The target is an L-rhamnose mutarotase from Sphingomonadaceae: MREVFMLDLADEALAAAYEDWHRPGRVPAGVLADIVGSGITVMEIYRAGDRLVMITETSGEVPAGDRVASEASAEWEKRMDAFQKPLPGAPPGVKWLRAQPIFDLADHINTKEMP

The starting design is a 94-residue helical minibinder: SVRRIAEAALRRFRLAIEVLDLKSEEGREAFPELIKNEAANFRRALEKEGLSPAEIRRAMRELGEGLLEIIEENRDAFADADEIKEYARRQFSQ

The site has two parts: a target helix presenting small or aliphatic residues (A29, L32, A33, V36, G37), and a more polar target loop running from G60 to R67. At the start, binder L15, L20 and A30 lie against that helix, while binder R4 forms a salt bridge with target E61. Binder R12 spans both parts, resting on target V36, G37 and P63 and hydrogen-bonding to the target E61 backbone.

Nothing here comes from experiment; structures and binding effects alike are computational predictions. Each step makes swaps in the parent sequence, the best design up to that point. Residues belong to the binder unless I assign them to the target.

Introduced into the starting binder, R4Y+I5K+A16V is a large predicted setback for binding. Tyrosine cannot keep the R4 salt bridge to target E61, whereas I5 and A16 only graze the target. The lost charge is a plausible cause, but the variant has no reliable placement and the swaps cannot be separated.

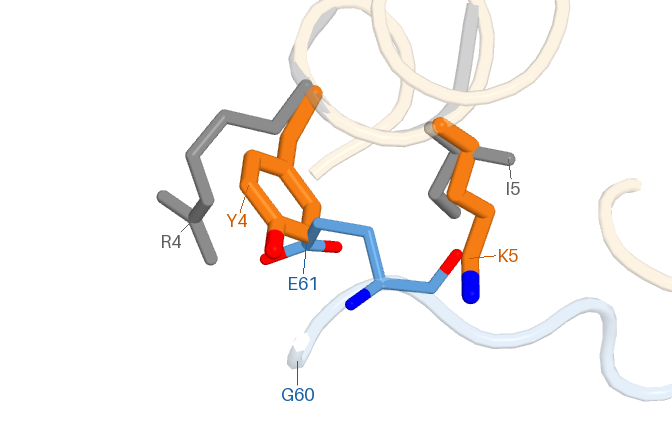
R4Y and I5K overlaid on the parent pose near target G60 and E61, with old side chains gray, new ones orange and target residues blue. Each close-up shows one of several predicted models, with close polar atoms joined by dashes; the text follows the consensus of the predictions, so the two can differ.

R12A+A16G+L34R+E38P is modelled as a much worse binder. No convincing complex emerges. Alanine removes the long R12 side chain that links both parts of the site, and proline may disrupt helix 2; either could contribute.

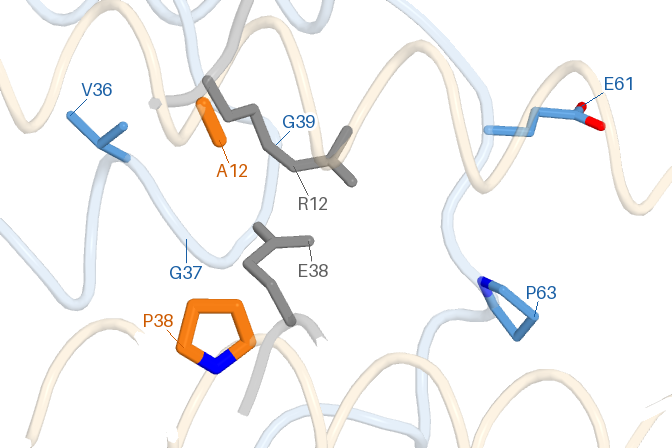
R12A and E38P with target V36, G37, E61 and P63.

L15D+A30L+E38M, compared with the parent sequence, is predicted to reduce affinity. In the parent, L15 lies on target V36 and T41, and A30 on target A29. The new arrangement is uncertain, but I suspect a carboxylate suits the first patch poorly and leucine may crowd the second.

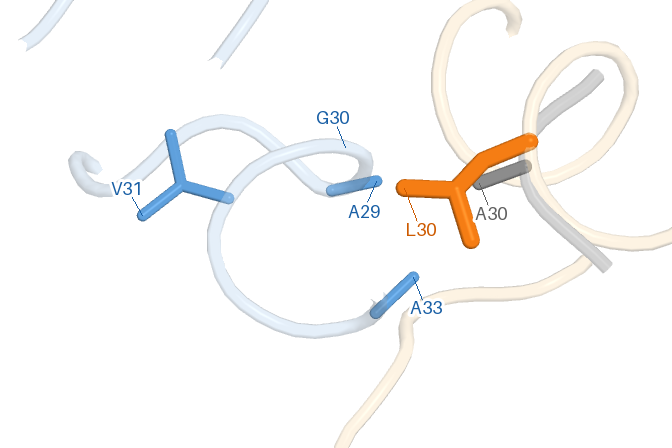
A30L overlaid on the parent pose, with target A29, G30 and A33.

N37H comes out of the calculation as affinity-lowering. N37 only brushes target R67, yet the histidine variant cannot be placed with confidence. So light a contact does not explain the loss.

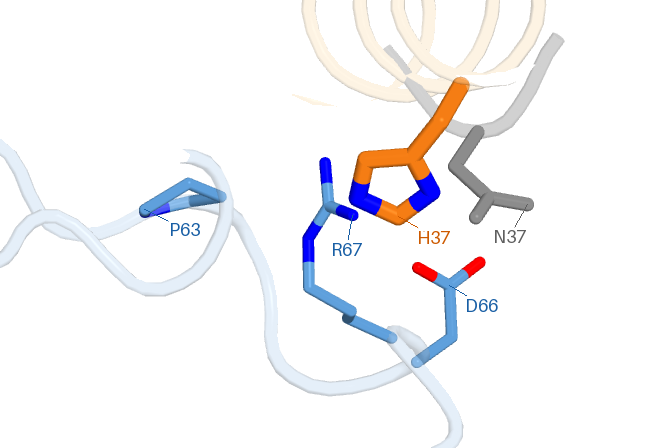
N37H with target P63, D66 and R67.

For K48R+L68A+I70L, the predicted consequence for complex formation is a gain. Where K48 skims target A64, arginine settles against it, perhaps helped by its broad guanidinium group. Positions 68 and 70, in helix 3, make no sustained target contact but could act through the fold. All three swaps enter the parent sequence.

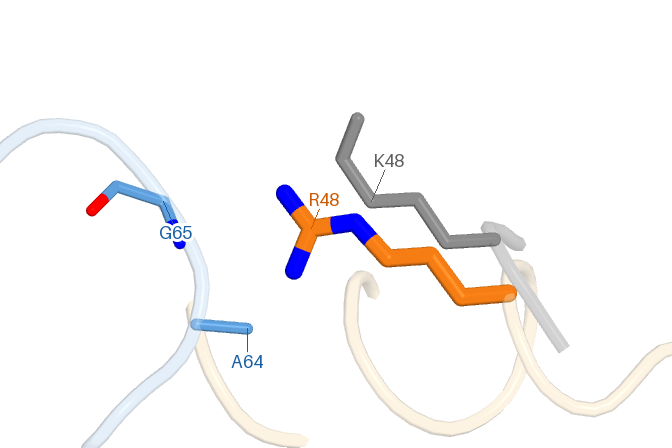
K48R with target A64 and G65.

Applied to this new parent, E26M is predicted to be detrimental. Glutamate here lightly touches target P28 and A29; methionine lies against target A29 and L32, and the binder shifts. L15 picks up target G39 and V62, but target E61 loses the R4 salt bridge, the A8 packing and the R12 hydrogen bond. The added packing apparently fails to repay that cost.

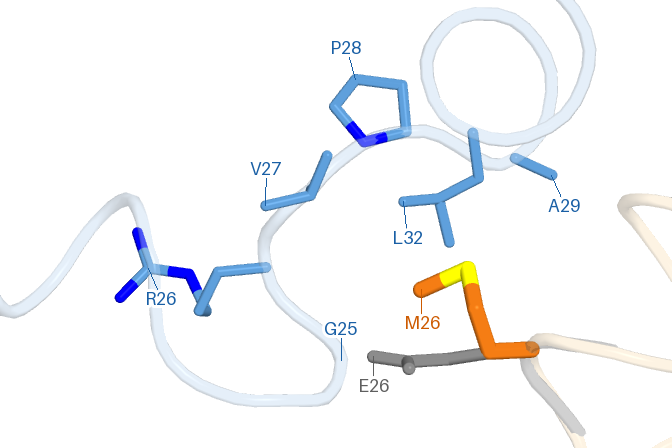
E26M with target P28, A29 and L32, the old binder overlaid on the new pose.

Introduced alone, R44K is a predicted improvement and is carried forward. Arginine grazes target A64 and G65, while lysine grazes target G65 and D66. A positive charge near that aspartate may help, although such faint contacts offer little explanation.

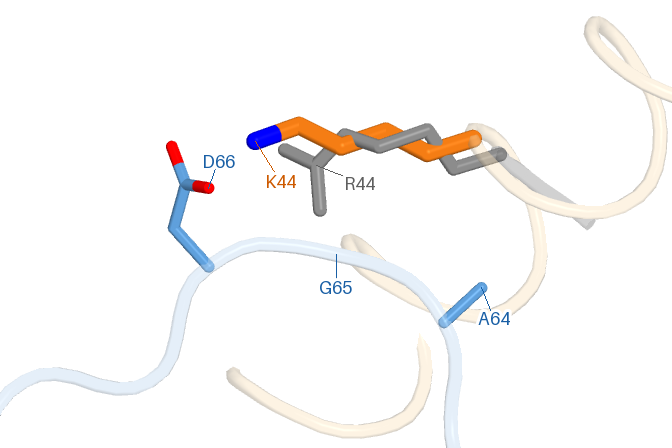
R44K with target A64, G65 and D66.

K44R+R48K+A68L is expected to make a much worse binder. R44 now rests on target G65, K48 keeps a glancing contact with target A64 but loses the one with G65, and position 68 stays off the interface. These small changes hardly account for the drop, but reversing three accepted swaps together is evidently costly.

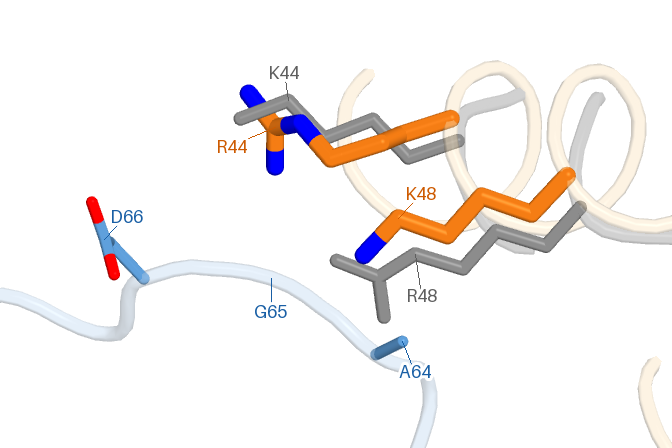
K44R and R48K with target A64, G65 and D66.

A30S+E38S+N41E, set against the parent sequence, is predicted to reduce affinity sharply. A30 and N41 lie on target A29 and A64 respectively, and the variant finds no dependable pose. A hydroxyl and a carboxylate may be poor partners for those methyl groups.

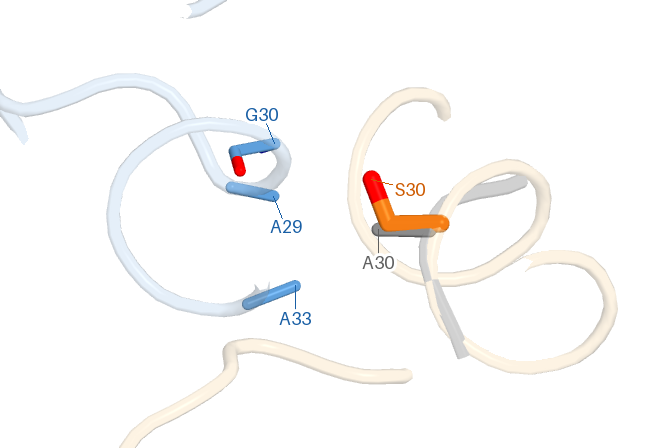
A30S overlaid on the parent pose, with target A29, G30 and A33.

Variant L20Q+N41T+K44H+A45P is computed to be strongly affinity-lowering. L20 normally reaches from a binder loop onto target A29, L32 and A33, a nonpolar patch with little to offer an amide. Proline may also distort helix 2. With the docking unresolved, both remain inferences.

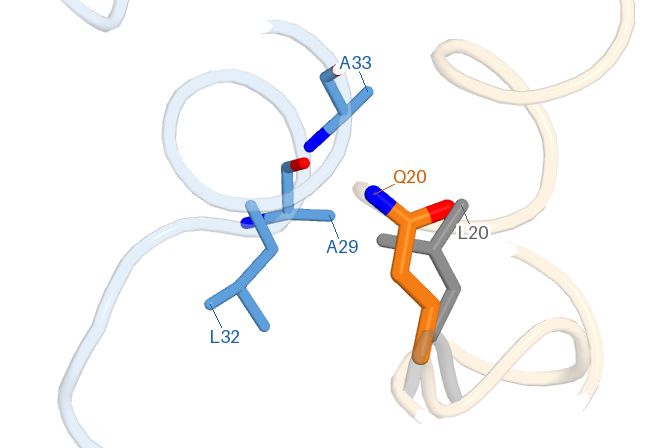
L20Q overlaid on the parent pose, with target A29, L32 and A33.

For V19M, the modelled effect on complex formation is a large loss. Valine sits at the edge of target L32 and V36; methionine instead meets target T41 in a shifted pose. New contacts form, including A8 with target P63, but the R4 salt bridge to target E61 and the R12 packing on target V36 disappear. The longer side chain seems incompatible with the original seating.

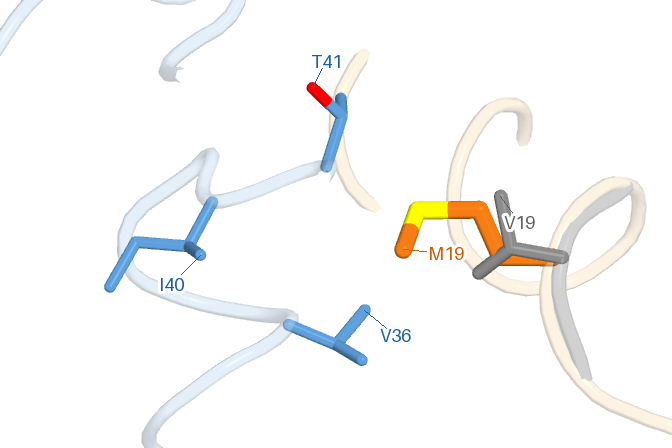
V19M with target V36, I40 and T41, the old binder overlaid on the new pose.

Applied to the same parent, L20P is predicted to be highly detrimental. The leucine covering target A29, L32 and A33 is gone, and no trustworthy pose remains. This step isolates position 20, though proline could hurt either by reaching less far or by reshaping the loop.

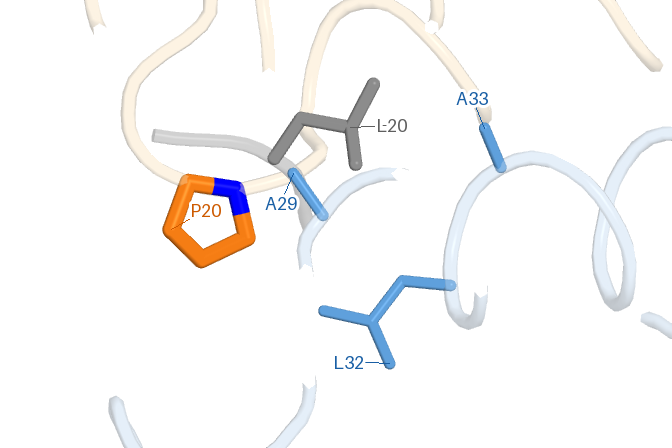
L20P with target A29, L32 and A33.

Introduced together, I5L+N41L+E83A is a predicted improvement and becomes the parent sequence. Position 5 goes from brushing target E61 to packing against target P63. Position 41 leaves target A64 for G65 and R67, while position 83 stays off the interface. R48 gains a hydrogen bond to the target A64 backbone, and R12 loses its packing on target P63. The leucines plausibly suit the loop's proline ring and other nonpolar surfaces, but neither can be credited alone.

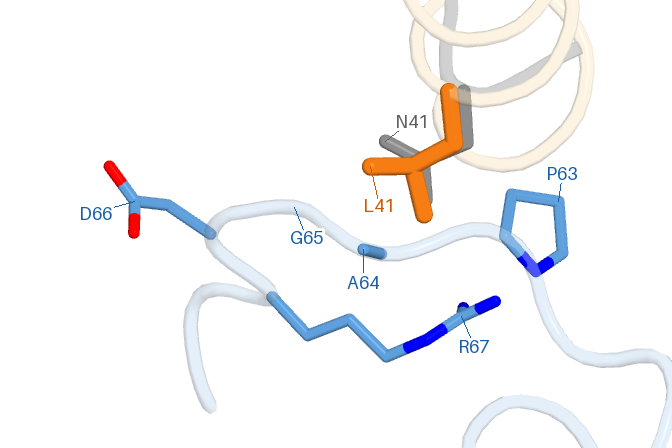
N41L with the target loop from P63 to R67.

R12F+A16W+L20A is modelled as a far weaker binder. Phenylalanine cannot donate the R12 hydrogen bond to the target E61 backbone, tryptophan adds bulk beside target V36, and alanine offers less cover for target A29 and L32. Any of these might explain why the variant has no well-defined pose.

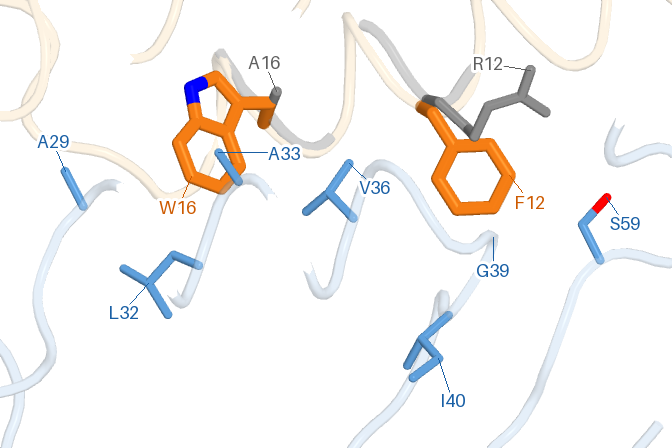
R12F and A16W overlaid on the parent pose, with target L32, A33, V36 and G39.

E18R+L41N+R48K+A68L, relative to the parent sequence, is predicted to reduce affinity greatly. Asparagine only skims the loop that L41 packs against, lysine loses the hydrogen bond to target A64, and L5 comes off target P63. Positions 18 and 68 make no lasting target contact. A looser hold on the loop is a likely reason, though A68L could also matter through the fold.

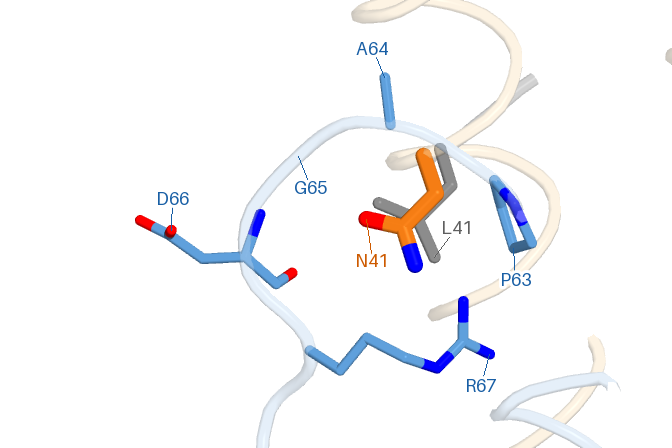
L41N with the target loop from P63 to R67.

Variant R4N+V19M+L20Q+E26V is computed to lower affinity severely. It removes the side chains that salt-bridge to target E61 and hydrogen-bond to the target A29 backbone, makes position 20 polar, and repeats V19M. No credible complex is found, and I cannot divide the blame.

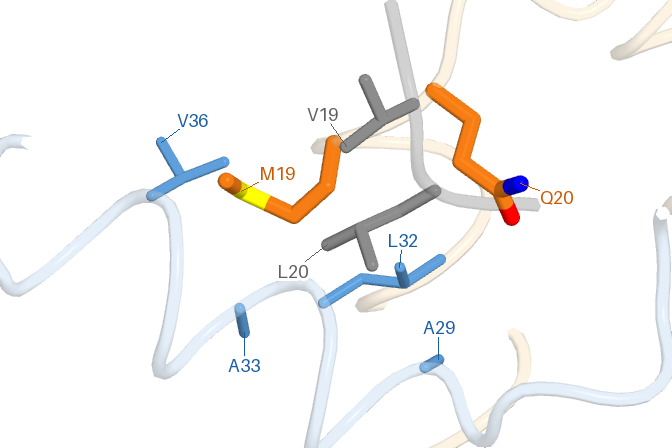
L20Q and V19M with target A29, L32, A33 and V36.

For A8G+P32R+I56V+M60T, the predicted result is a gain in binding, and all four swaps are kept. Glycine only grazes target E61, where alanine packs against it, and the other three positions have no persistent target contact. Elsewhere, E26 gains packing on target A29, and L41 and A45 on target P63. Removing a methyl may let the binder settle differently, but so might the other swaps.

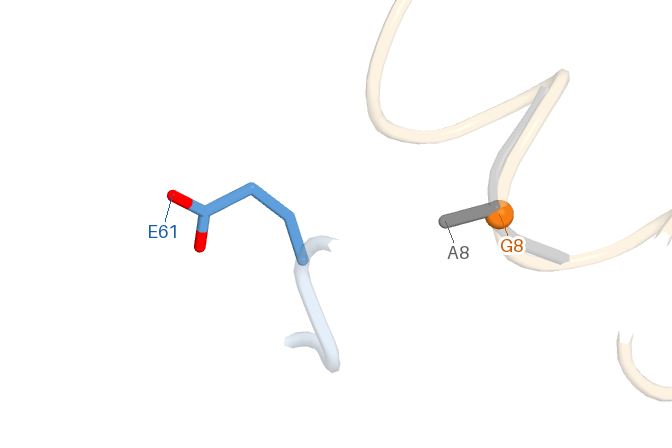
A8G with target E61.

Applied to that parent, G8P+L20I+L34V+L41K is predicted to be detrimental. I20 and V34 meet target A33, K41 hydrogen-bonds to the target G37 backbone, and K44 and R48 form salt bridges with target D66. However, positions 5 and 41 stop packing on target P63, and R12 loses its hydrogen bond to target E61. Those losses, perhaps with strain from a proline in helix 1, seem to outweigh the new pairings.

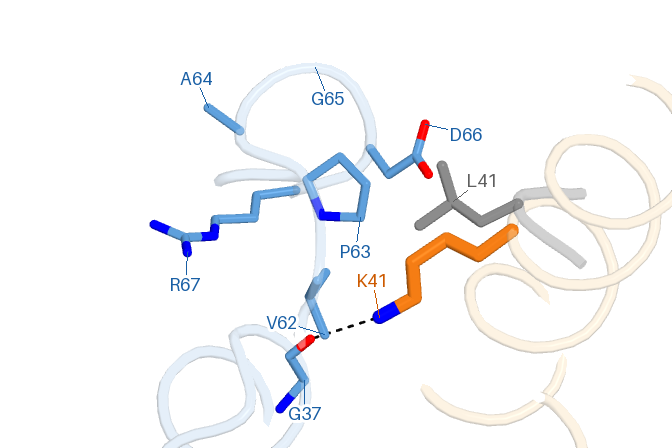
L41K with target G37, P63, D66 and R67.

The best design is therefore the one produced by A8G+P32R+I56V+M60T, with a confidently modelled interface and far better predicted binding than the start: SVRRLAEGALRRFRLAIEVLDLKSEEGREAFRELIKNEAALFRKALEREGLSPAEVRRATRELGEGLAELIEENRDAFADADAIKEYARRQFSQ

Altogether it carries I5L+A8G+P32R+N41L+R44K+K48R+I56V+M60T+L68A+I70L+E83A.

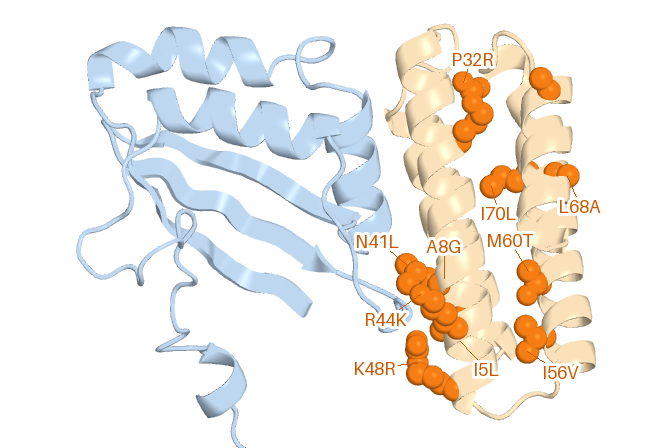
The final complex, with the target pale blue, the binder pale orange and side chains that differ from the start as orange spheres.

The predictions favor a binder that holds both parts of this site. Against the target helix, that means modest nonpolar side chains: L15 on target V36, and L20 and A30 on target A29, with E26 hydrogen-bonding to the backbone there. Along the target loop, they favor R4 and R12 at target E61, L5, L41 and A45 around target P63, R48 at the target A64 backbone, and lysine over arginine at position 44. The small residues G8 and A68 accompany gains, although, like most of these preferences, they are tested only in combination.

The predictions disfavor methionine at 19 or 26, histidine at 37 and proline at 20, along with combinations that put polar groups on the nonpolar patch or prolines in the binder's helices. New contacts, even salt bridges, do not improve predicted binding here when they come at the expense of the hold on target E61.